# Minibinder substitutions against ATP synthase subunit alpha

The target is ATP synthase subunit alpha from Gammaproteobacteria.

Target sequence: MNWLAFSQFASDLDEATRKQLSHGQKVTELLKQKQYAPMSVAQQGLVLFAAERGYLEDVELAKIGSFEAALLAYVDRDHAPLMQEINQTGGYNDEIEGKLKGILDSFKATQSW

Starting minibinder: HRTLRERLEAKIERMPPKQRFIAMLFLRAISGDDGEDVISPDTIKAALKVAIENSNPEAMKAFKALKEVAEEDDDDDDD

Co-folded model of the target and the binder:
């Protein structure tokens, strides 16, 4: 009986490679919108920012859709002026970056997904 | 001698602000902090295909431009 070799395939990947594969899968899942309308420029930028800055590392792949939906509802409810500004201008600078970090920190501290 | 990452960044710099915002964040998100040379062109192209199919028109333009650059890297470029 040698089914152990089959079950050990995932353990052959080193940690860096496994993290990169997991990260790429999560980014692709963010981009798969199973919704009726595509994300706005600001919404899509925010979710990509979350991926780039490591906010998804503790979010399971199966929960990426829920995370995204909850995050977007939160920002549209509580940060609409910023989202409107980004949608109108496409501006990105240290001030906008700091606001996006604050939103993600507050979301993860106060919300559920 | 220029990497795919460097060619994508050059394209991004010439984009209008909204497209540049999205394209820059996509590239950083898919590459991670340290791994610009670890992500294969095939991985980038697969992610761009999904992104193009599911994005608003402004983001779609940005992703299509990146996909064109990634596809040029696969061409047999004889001098």
């Amino acid at each position: 009986m040698n089914w152990l070799a089959f079950s050990q395939f995932a353990s052959d990947l080193d940690e860096a490679t496994r993290k990169q594969l997991s990260h790429g899968q999560k980014v692709t899942e963010l981009l798969k919108q199973k919704q009726y309308a595509p994300m706005s420029v600001a919404q899509q930028g925010l979710v990509l920012f979350a991926a780039e800055r490591g906010y998804l590392e503790d979010v399971e792949l199966a929960k990426i859709g829920s995370f995204e939906a909850a995050l977007l509802a939160y920002v549209d409810r509580d940060h609409a002026p910023l989202m409107q500004e980004i949608n109108q201008t496409g501006g990105y600078n240290d001030e906008i970056e700091g606001k996006l970090k604050g939103i993600l920190d507050s979301f993860k501290a106060t919300q559920s997904w | 001698h220029r990497t795919l990452r460097e060619r994508l960044e050059a394209k991004i710099e010439r984009m209008p602000p909204k497209q540049r915002f999205i394209a820059m964040l996509f590239l950083r998100a898919i590459s991670g902090d340290d791994g610009e040379d670890v992500i294969s062109p095939d991985t980038i192209k697969a992610a761009l295909k999904v992104a193009i199919e599911n994005s608003n028109p402004e983001a779609m333009k940005a992703f299509k431009a990146l996909k064109e650059v990634a596809e040029e890297d696969d061409d047999d470029d004889d001098d």

All structures here are computer models, and every effect on binding is predicted from them, not measured.

## 1. Ile30 to Gly

With binder Ile30 changed to Gly, affinity for the target is predicted to fall sharply. In the starting design, Ile30 sits in helix 2 and rests against target Val27. The mutant cannot be placed reliably on the target, so its contacts are unknown. Glycine removes a hydrophobic side chain and tends to loosen helices, and either effect could be responsible. The starting design remains the current lead.

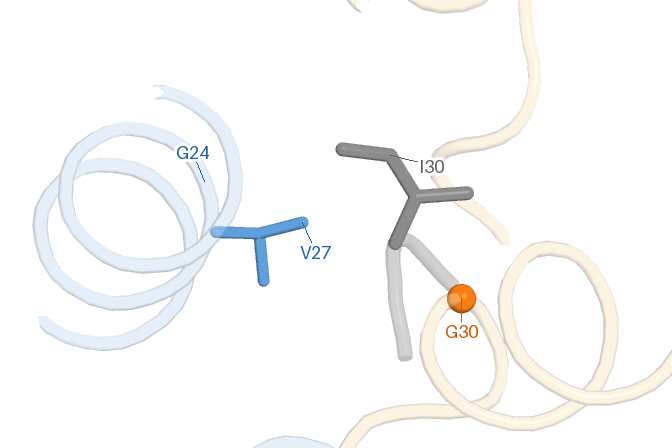
Ile30 to Gly, overlaid on the earlier pose near target Gly24 and Val27, with the old side chain in gray, the new residue in orange and target residues in blue. These views use one predicted model apiece and draw its polar contacts as dashes; the description keeps to bonds found in a majority of the models.

## 2. Ile22 to Leu and Asp33 to Gly

Changing binder Ile22 to Leu and Asp33 to Gly is a predicted gain for binding. Leu22, in helix 2, lies against target Val41 and Gln44 just as isoleucine does. Binder Asp33, in a loop, holds a negative charge near target Glu52, whereas glycine makes no lasting contact. Elsewhere, binder Lys18 picks up target Val41, binder Ala29 loses touch with target Glu52, and binder Ser55 gives up its hydrogen bond to target Gln44.

Relief of charge repulsion is a plausible explanation, although neither substitution is tested alone. Both carry forward into the current lead.

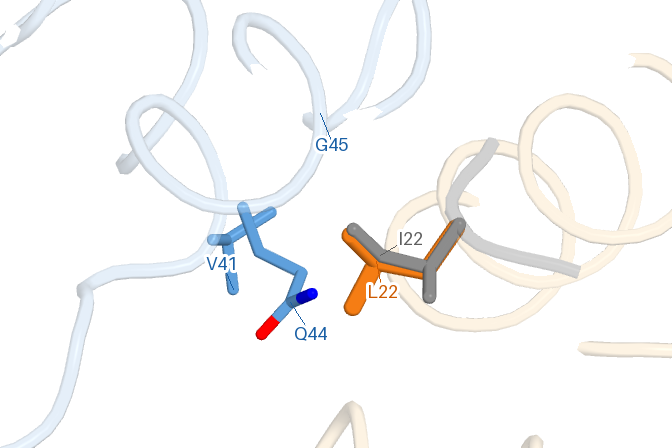
Ile22 to Leu, shown with target Val41, Gln44 and Gly45.

## 3. Leu22 to Asp and Ser31 to Tyr

Substituting binder Leu22 to Asp and Ser31 to Tyr greatly weakens predicted binding. Both positions are in helix 2, where Leu22 covers target Val41 and Gln44 and Ser31 only grazes target Gln20. The mutant yields no dependable complex. Forcing a carboxylate against a valine is likely to be costly, but the bulky tyrosine may also contribute. Neither substitution is kept.

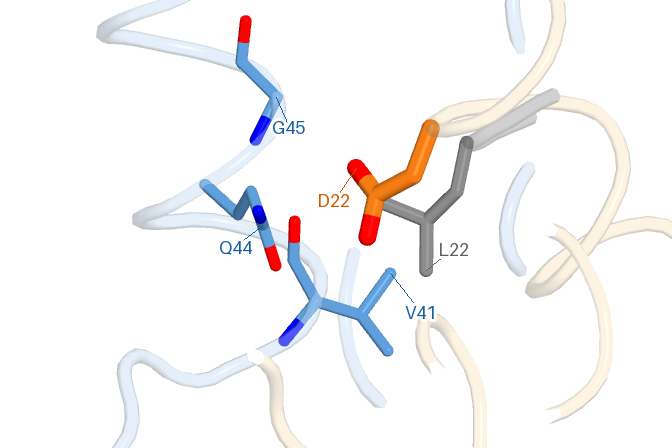
Leu22 to Asp beside target Val41, Gln44 and Gly45.

## 4. Pro17 to Tyr and Asn54 to Trp

The mutant carrying Pro17 to Tyr and Asn54 to Trp is computed to bind far less strongly than the current lead. Binder Pro17, in helix 2, brushes target Thr89 and Gly90, while binder Asn54, in a loop, lightly touches target Leu31, Gln33, Pro38 and Met39. With the aromatic residues in place, the binding arrangement is uncertain. One or both sites may lack room for a large ring. The current lead stands.

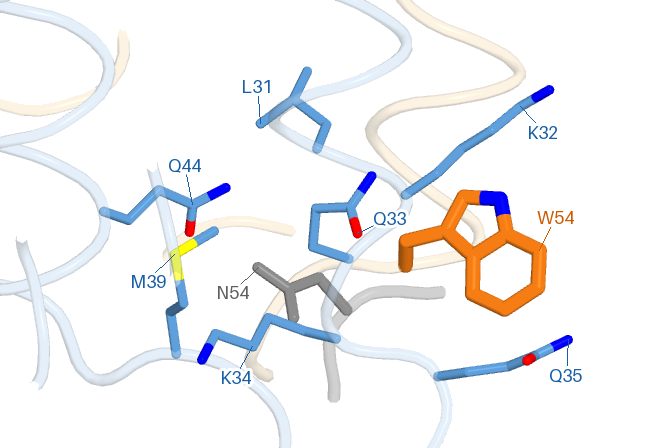
Asn54 to Trp among target residues including Leu31, Gln33, Met39 and Gln44.

## 5. Lys18 to Met and Ser31 to Lys

Taken together, Lys18 to Met and Ser31 to Lys, both in binder helix 2, are expected to give much looser binding than the current lead. Lys18 lies along target Val41 and Gln88 and donates a hydrogen bond to the backbone of target Asn87. Methionine touches target Val41 and the stretch from Asn87 to Gly90, but its side chain cannot make that bond. Lys31 finds no stable partner, whereas serine skims target Gln20.

Binder Leu25 also trades target Phe49 for Tyr92, binder Ile30 leaves target Val27, and binder Asn54 meets target Lys32. The lost hydrogen bond may outweigh the added packing, though the pair cannot be separated. Both are dropped.

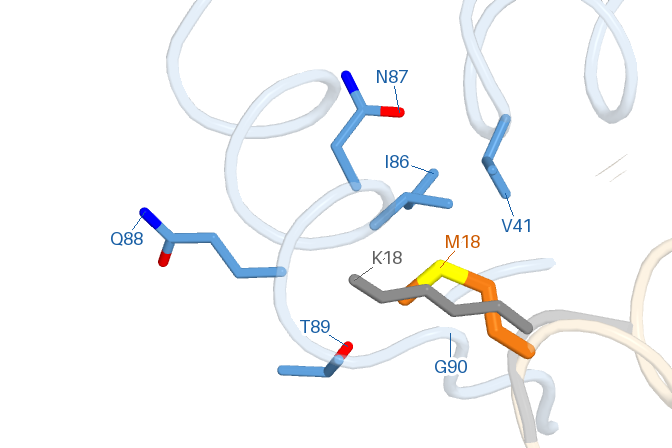
Lys18 to Met, with target Val41 and Ile86 through Gly90.

## 6. Met24 to Thr and Leu25 to Ile

For binder Met24 to Thr and Leu25 to Ile, the predicted consequence for complex formation is a loss. In helix 2, Met24 reaches target Tyr92, which the shorter threonine does not hold. Ile25 keeps leucine's contacts with target Leu48 and Phe49 but misses target Gly45. Thinner packing may explain the result, as may the lower helix preference of these adjacent beta-branched residues. The current lead is unchanged.

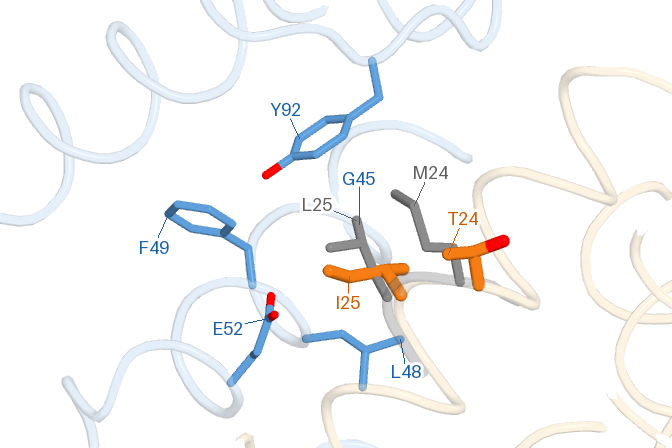
Leu25 to Ile and Met24 to Thr, facing target Gly45, Leu48, Phe49, Glu52 and Tyr92.

## 7. Phe21 to Tyr and Val50 to Trp

When the binder takes Phe21 to Tyr and Val50 to Trp, its modelled affinity drops steeply. Phe21, in helix 2, nestles among target Val41, Gly45, Ile86 and Tyr92, and tyrosine retains only Gly45 and Tyr92 of that group. In helix 3, Trp50 keeps valine's contact with target Lys32 but exchanges target Leu31 for Thr28.

Binder Lys18 loses its packing against target Val41 and Gln88, and binder Met24 leaves target Tyr92. New contacts from binder Ala29, Asn54 and Ser55 do not compensate. The largely nonpolar pocket may reject a hydroxyl, or the tryptophan may displace the binder. Neither substitution is retained.

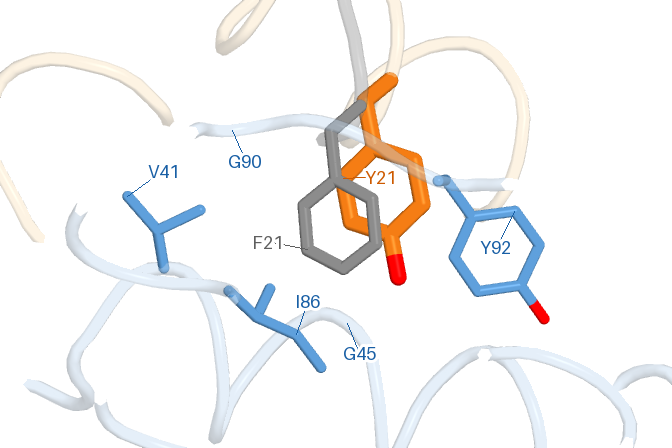
Phe21 to Tyr amid target Val41, Gly45, Ile86, Gly90 and Tyr92.

## 8. Leu25 to Lys and Arg28 to Gly

The combination of Leu25 to Lys and Arg28 to Gly, in binder helix 2, is a computed gain for binding. Lys25 preserves leucine's packing against target Leu48 and Phe49, swaps target Gly45 for Tyr92, and forms a salt bridge with target Glu52, though its charge also lies near target Arg53. Binder Arg28 leans on target Glu52 and sits close to that same positive Arg53, whereas glycine hardly reaches the glutamate. Binder Ile30 loses contact with target Val27.

Lysine seems to suit this site because its hydrocarbon stem can cover nonpolar residues while its tip pairs with the acid. Removing the arginine may also avoid a crowd of positive charges. The credit belongs to the pair, and both join the current lead.

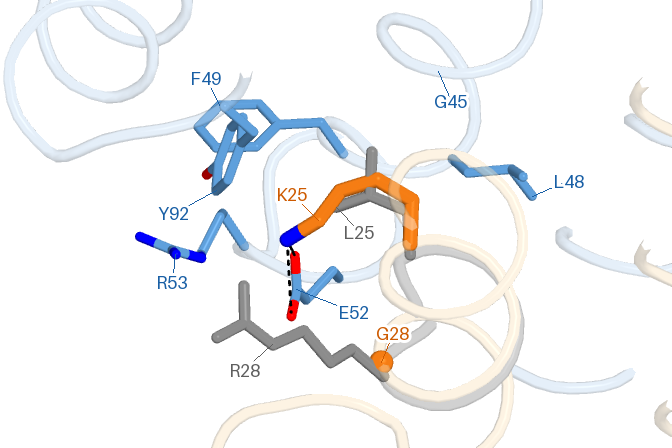
Leu25 to Lys and Arg28 to Gly, with target Gly45, Leu48, Phe49, Glu52, Arg53 and Tyr92.

## 9. Ser55 to Asp

Ser55 to Asp, in a binder loop, strengthens predicted binding to the target. The serine hydrogen-bonds to target Lys34, while aspartate instead settles against target Pro38. Binder Asn54 gains a hydrogen bond to target Gln44, and binder Lys25 now touches target Gly45. Since the aspartate forms no salt bridge, the benefit may come from a better-seated loop. This mutant becomes the current lead.

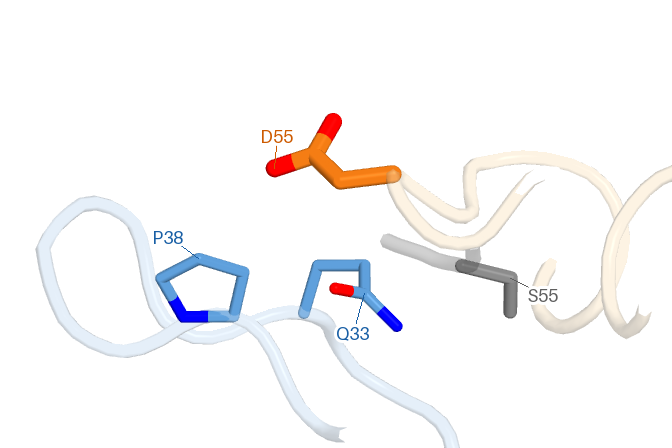
Ser55 to Asp near target Gln33 and Pro38, with the previous binder overlaid on the new pose.

## 10. Val50 to Ile

The Val50 to Ile mutant is predicted to bind about as strongly as the current lead. Either side chain, projecting from binder helix 3, contacts target Leu31 and Lys32. The extra carbon appears to fit without finding a new partner, and valine is kept.

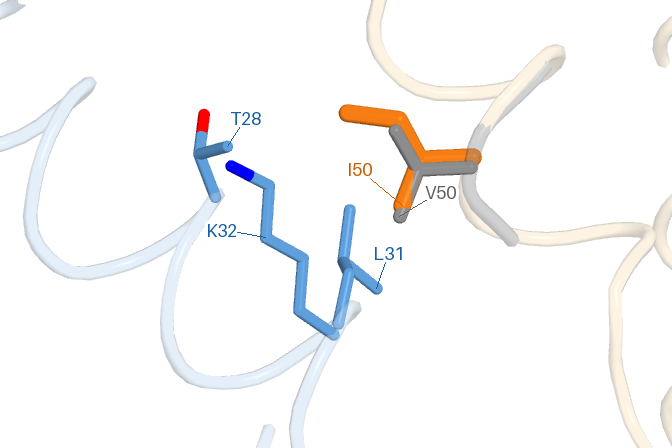
Val50 to Ile next to target Thr28, Leu31 and Lys32.

## 11. Glu58 to Asp

Taken alone, Glu58 to Asp is expected to leave binding about as tight as in the current lead. Both acids, in binder helix 4, rest against target Val41, which suggests that this contact does not need the longer side chain. The current lead keeps glutamate.

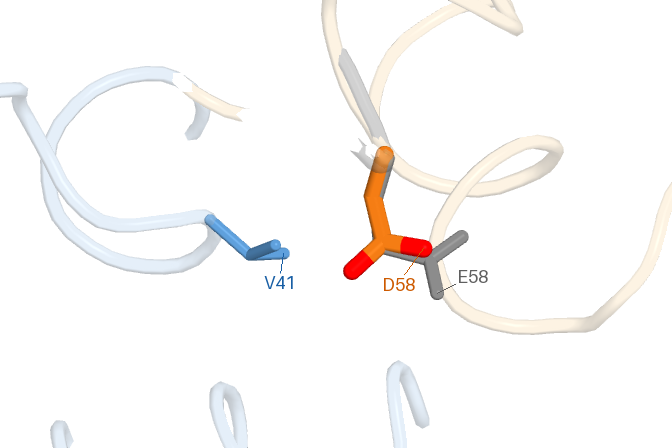
Glu58 to Asp alongside target Val41.

## 12. Pro17 to Tyr and Ala47 to Lys

For binder Pro17 to Tyr and Ala47 to Lys, the computed effect on complex formation is a large loss. Pro17 just reaches target Thr89 and Gly90, and Ala47, in helix 3, has only glancing contact with target Leu31. No trustworthy placement emerges for the mutant. Tyr17 also appears in mutant 4, which makes it a suspect, but it is never tested alone, and a lysine beside the target's leucine could be unfavorable too. Both are discarded.

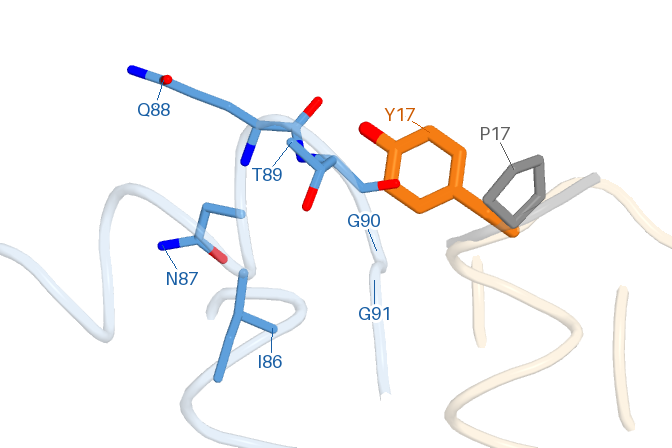
Pro17 to Tyr, overlaid on the earlier pose, with target Ile86 through Gly91.

## 13. Gly32 to Ala and Ala59 to Met

With binder Gly32 to Ala and Ala59 to Met, affinity is predicted to decrease markedly. Gly32, in a loop, grazes target His23, whereas alanine contacts target Glu52. In helix 4, Met59 turns alanine's faint touch on target Gln44 into fuller packing, and binder Met24 regains target Tyr92. These added contacts do not explain the decline. The current lead stays.

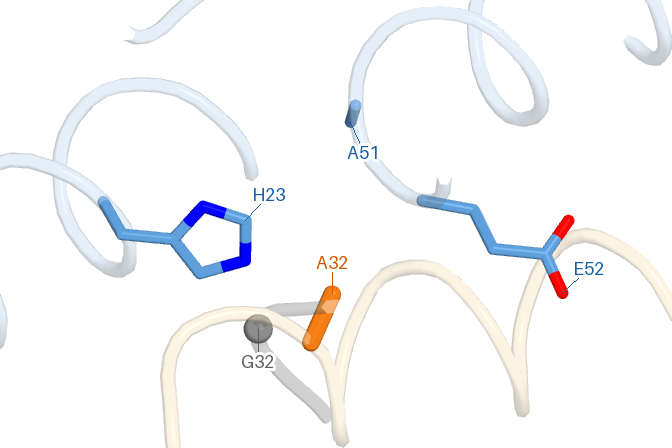
Gly32 to Ala, shown with target His23, Ala51 and Glu52.

## 14. Val50 to Ile and Ala59 to Met

Pairing binder Val50 to Ile with Ala59 to Met is a heavy predicted loss for binding. Ile50 keeps target Leu31 and Lys32 and adds target Thr28. Met59 again presses against target Gln44, and binder Asn54 loses its hydrogen bond to that residue.

Because Val50 to Ile is neutral alone, and mutant 13 shares Met59, the methionine is the likely cause. It may be too large for this position. The lost hydrogen bond is unlikely to be the whole reason, since mutant 13 shows no such loss. Neither substitution is adopted.

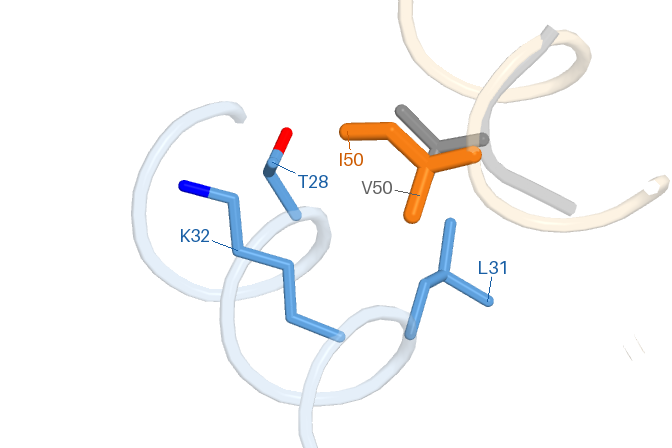
Val50 to Ile in this mutant, with target Thr28, Leu31 and Lys32.

## 15. Gly28 to Arg and Asn56 to Asp

Changing binder Gly28 to Arg and Asn56 to Asp severely weakens modelled binding. The restored arginine lies against target Glu52, which glycine scarcely touches, and forms a salt bridge with target Glu97. In the loop, Asn56 hydrogen-bonds to the backbone of target Met39, while aspartate bonds to target Gln33 and Gln44 instead.

Binder Lys25 also pairs with target Glu97 and escapes target Arg53, and binder Phe26 and Ile30 meet target Val27. However, binder Lys18 loses target Gln88 and binder Leu22 loses target Val41. The binder may be shifting into a poorer fit despite the new salt bridges, and either substitution could drive that. Both are set aside.

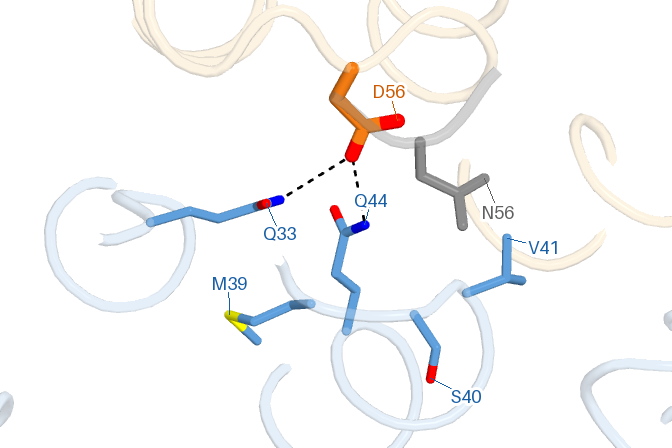
Asn56 to Asp among target Gln33, Met39, Ser40, Val41 and Gln44.

## 16. Thr43 to Leu and Glu58 to Asp

The mutant with Thr43 to Leu and Glu58 to Asp is computed to bind about as strongly as the current lead. Binder Thr43, in helix 3, has no persistent partner, whereas leucine reaches target Gly24. Binder Asp58 keeps the contact with target Val41, and binder Ile30 returns to target Val27. The extra packing seems to add little, and the current lead is retained.

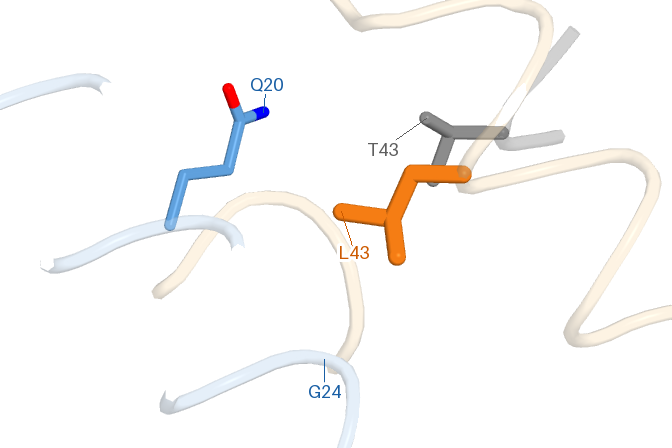
Thr43 to Leu near target Gln20 and Gly24.

## Final design

The best design is mutant 9, which is predicted to bind far better than the starting minibinder and has a confidently modelled interface. It carries Ile22 to Leu, Leu25 to Lys, Arg28 to Gly, Asp33 to Gly and Ser55 to Asp.

Final sequence: HRTLRERLEAKIERMPPKQRFLAMKFLGAISGGDGEDVISPDTIKAALKVAIENDNPEAMKAFKALKEVAEEDDDDDDD

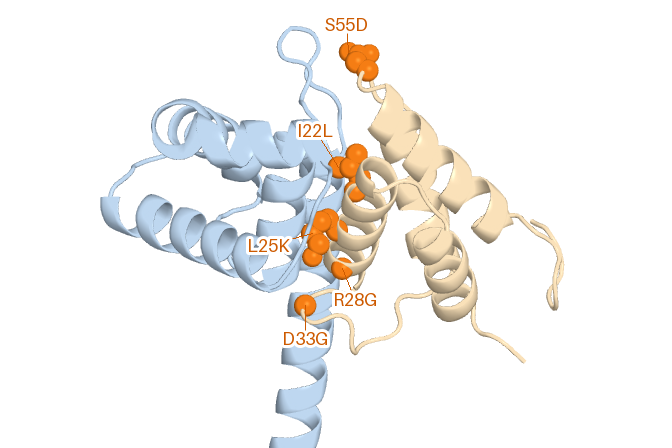
The whole final complex, with the target in pale blue, the binder in pale orange and side chains that differ from the start as orange spheres.

## What this target wants from a binder

The predictions favor an interface centered on binder helix 2, with Phe21 in the pocket formed by target Val41, Gly45, Ile86 and Tyr92, and an aliphatic residue at position 22. They favor Lys18, which can hydrogen-bond to the backbone of target Asn87, and Lys25, which covers target Leu48 and Phe49 while pairing with target Glu52. Glycines at binder positions 28 and 33 accompany predicted gains, each alongside another substitution.

Binder Phe26, Ala51 and valine or isoleucine at position 50 provide nonpolar cover for target Leu31, and the backbone of binder Ala29 bonds to target His23. The preferred binder loop is polar, with Asn54, Asp55 and Asn56 engaging target Gln44, Pro38 and Met39, respectively. Either acid serves at binder position 58.

The predictions disfavor glycine at binder position 30 and, very probably, methionine at 59. Less certainly, because the evidence comes from paired substitutions, they argue against acids at 22, 33 and 56, tyrosine at 17 or 21, and tryptophan at 50 or 54.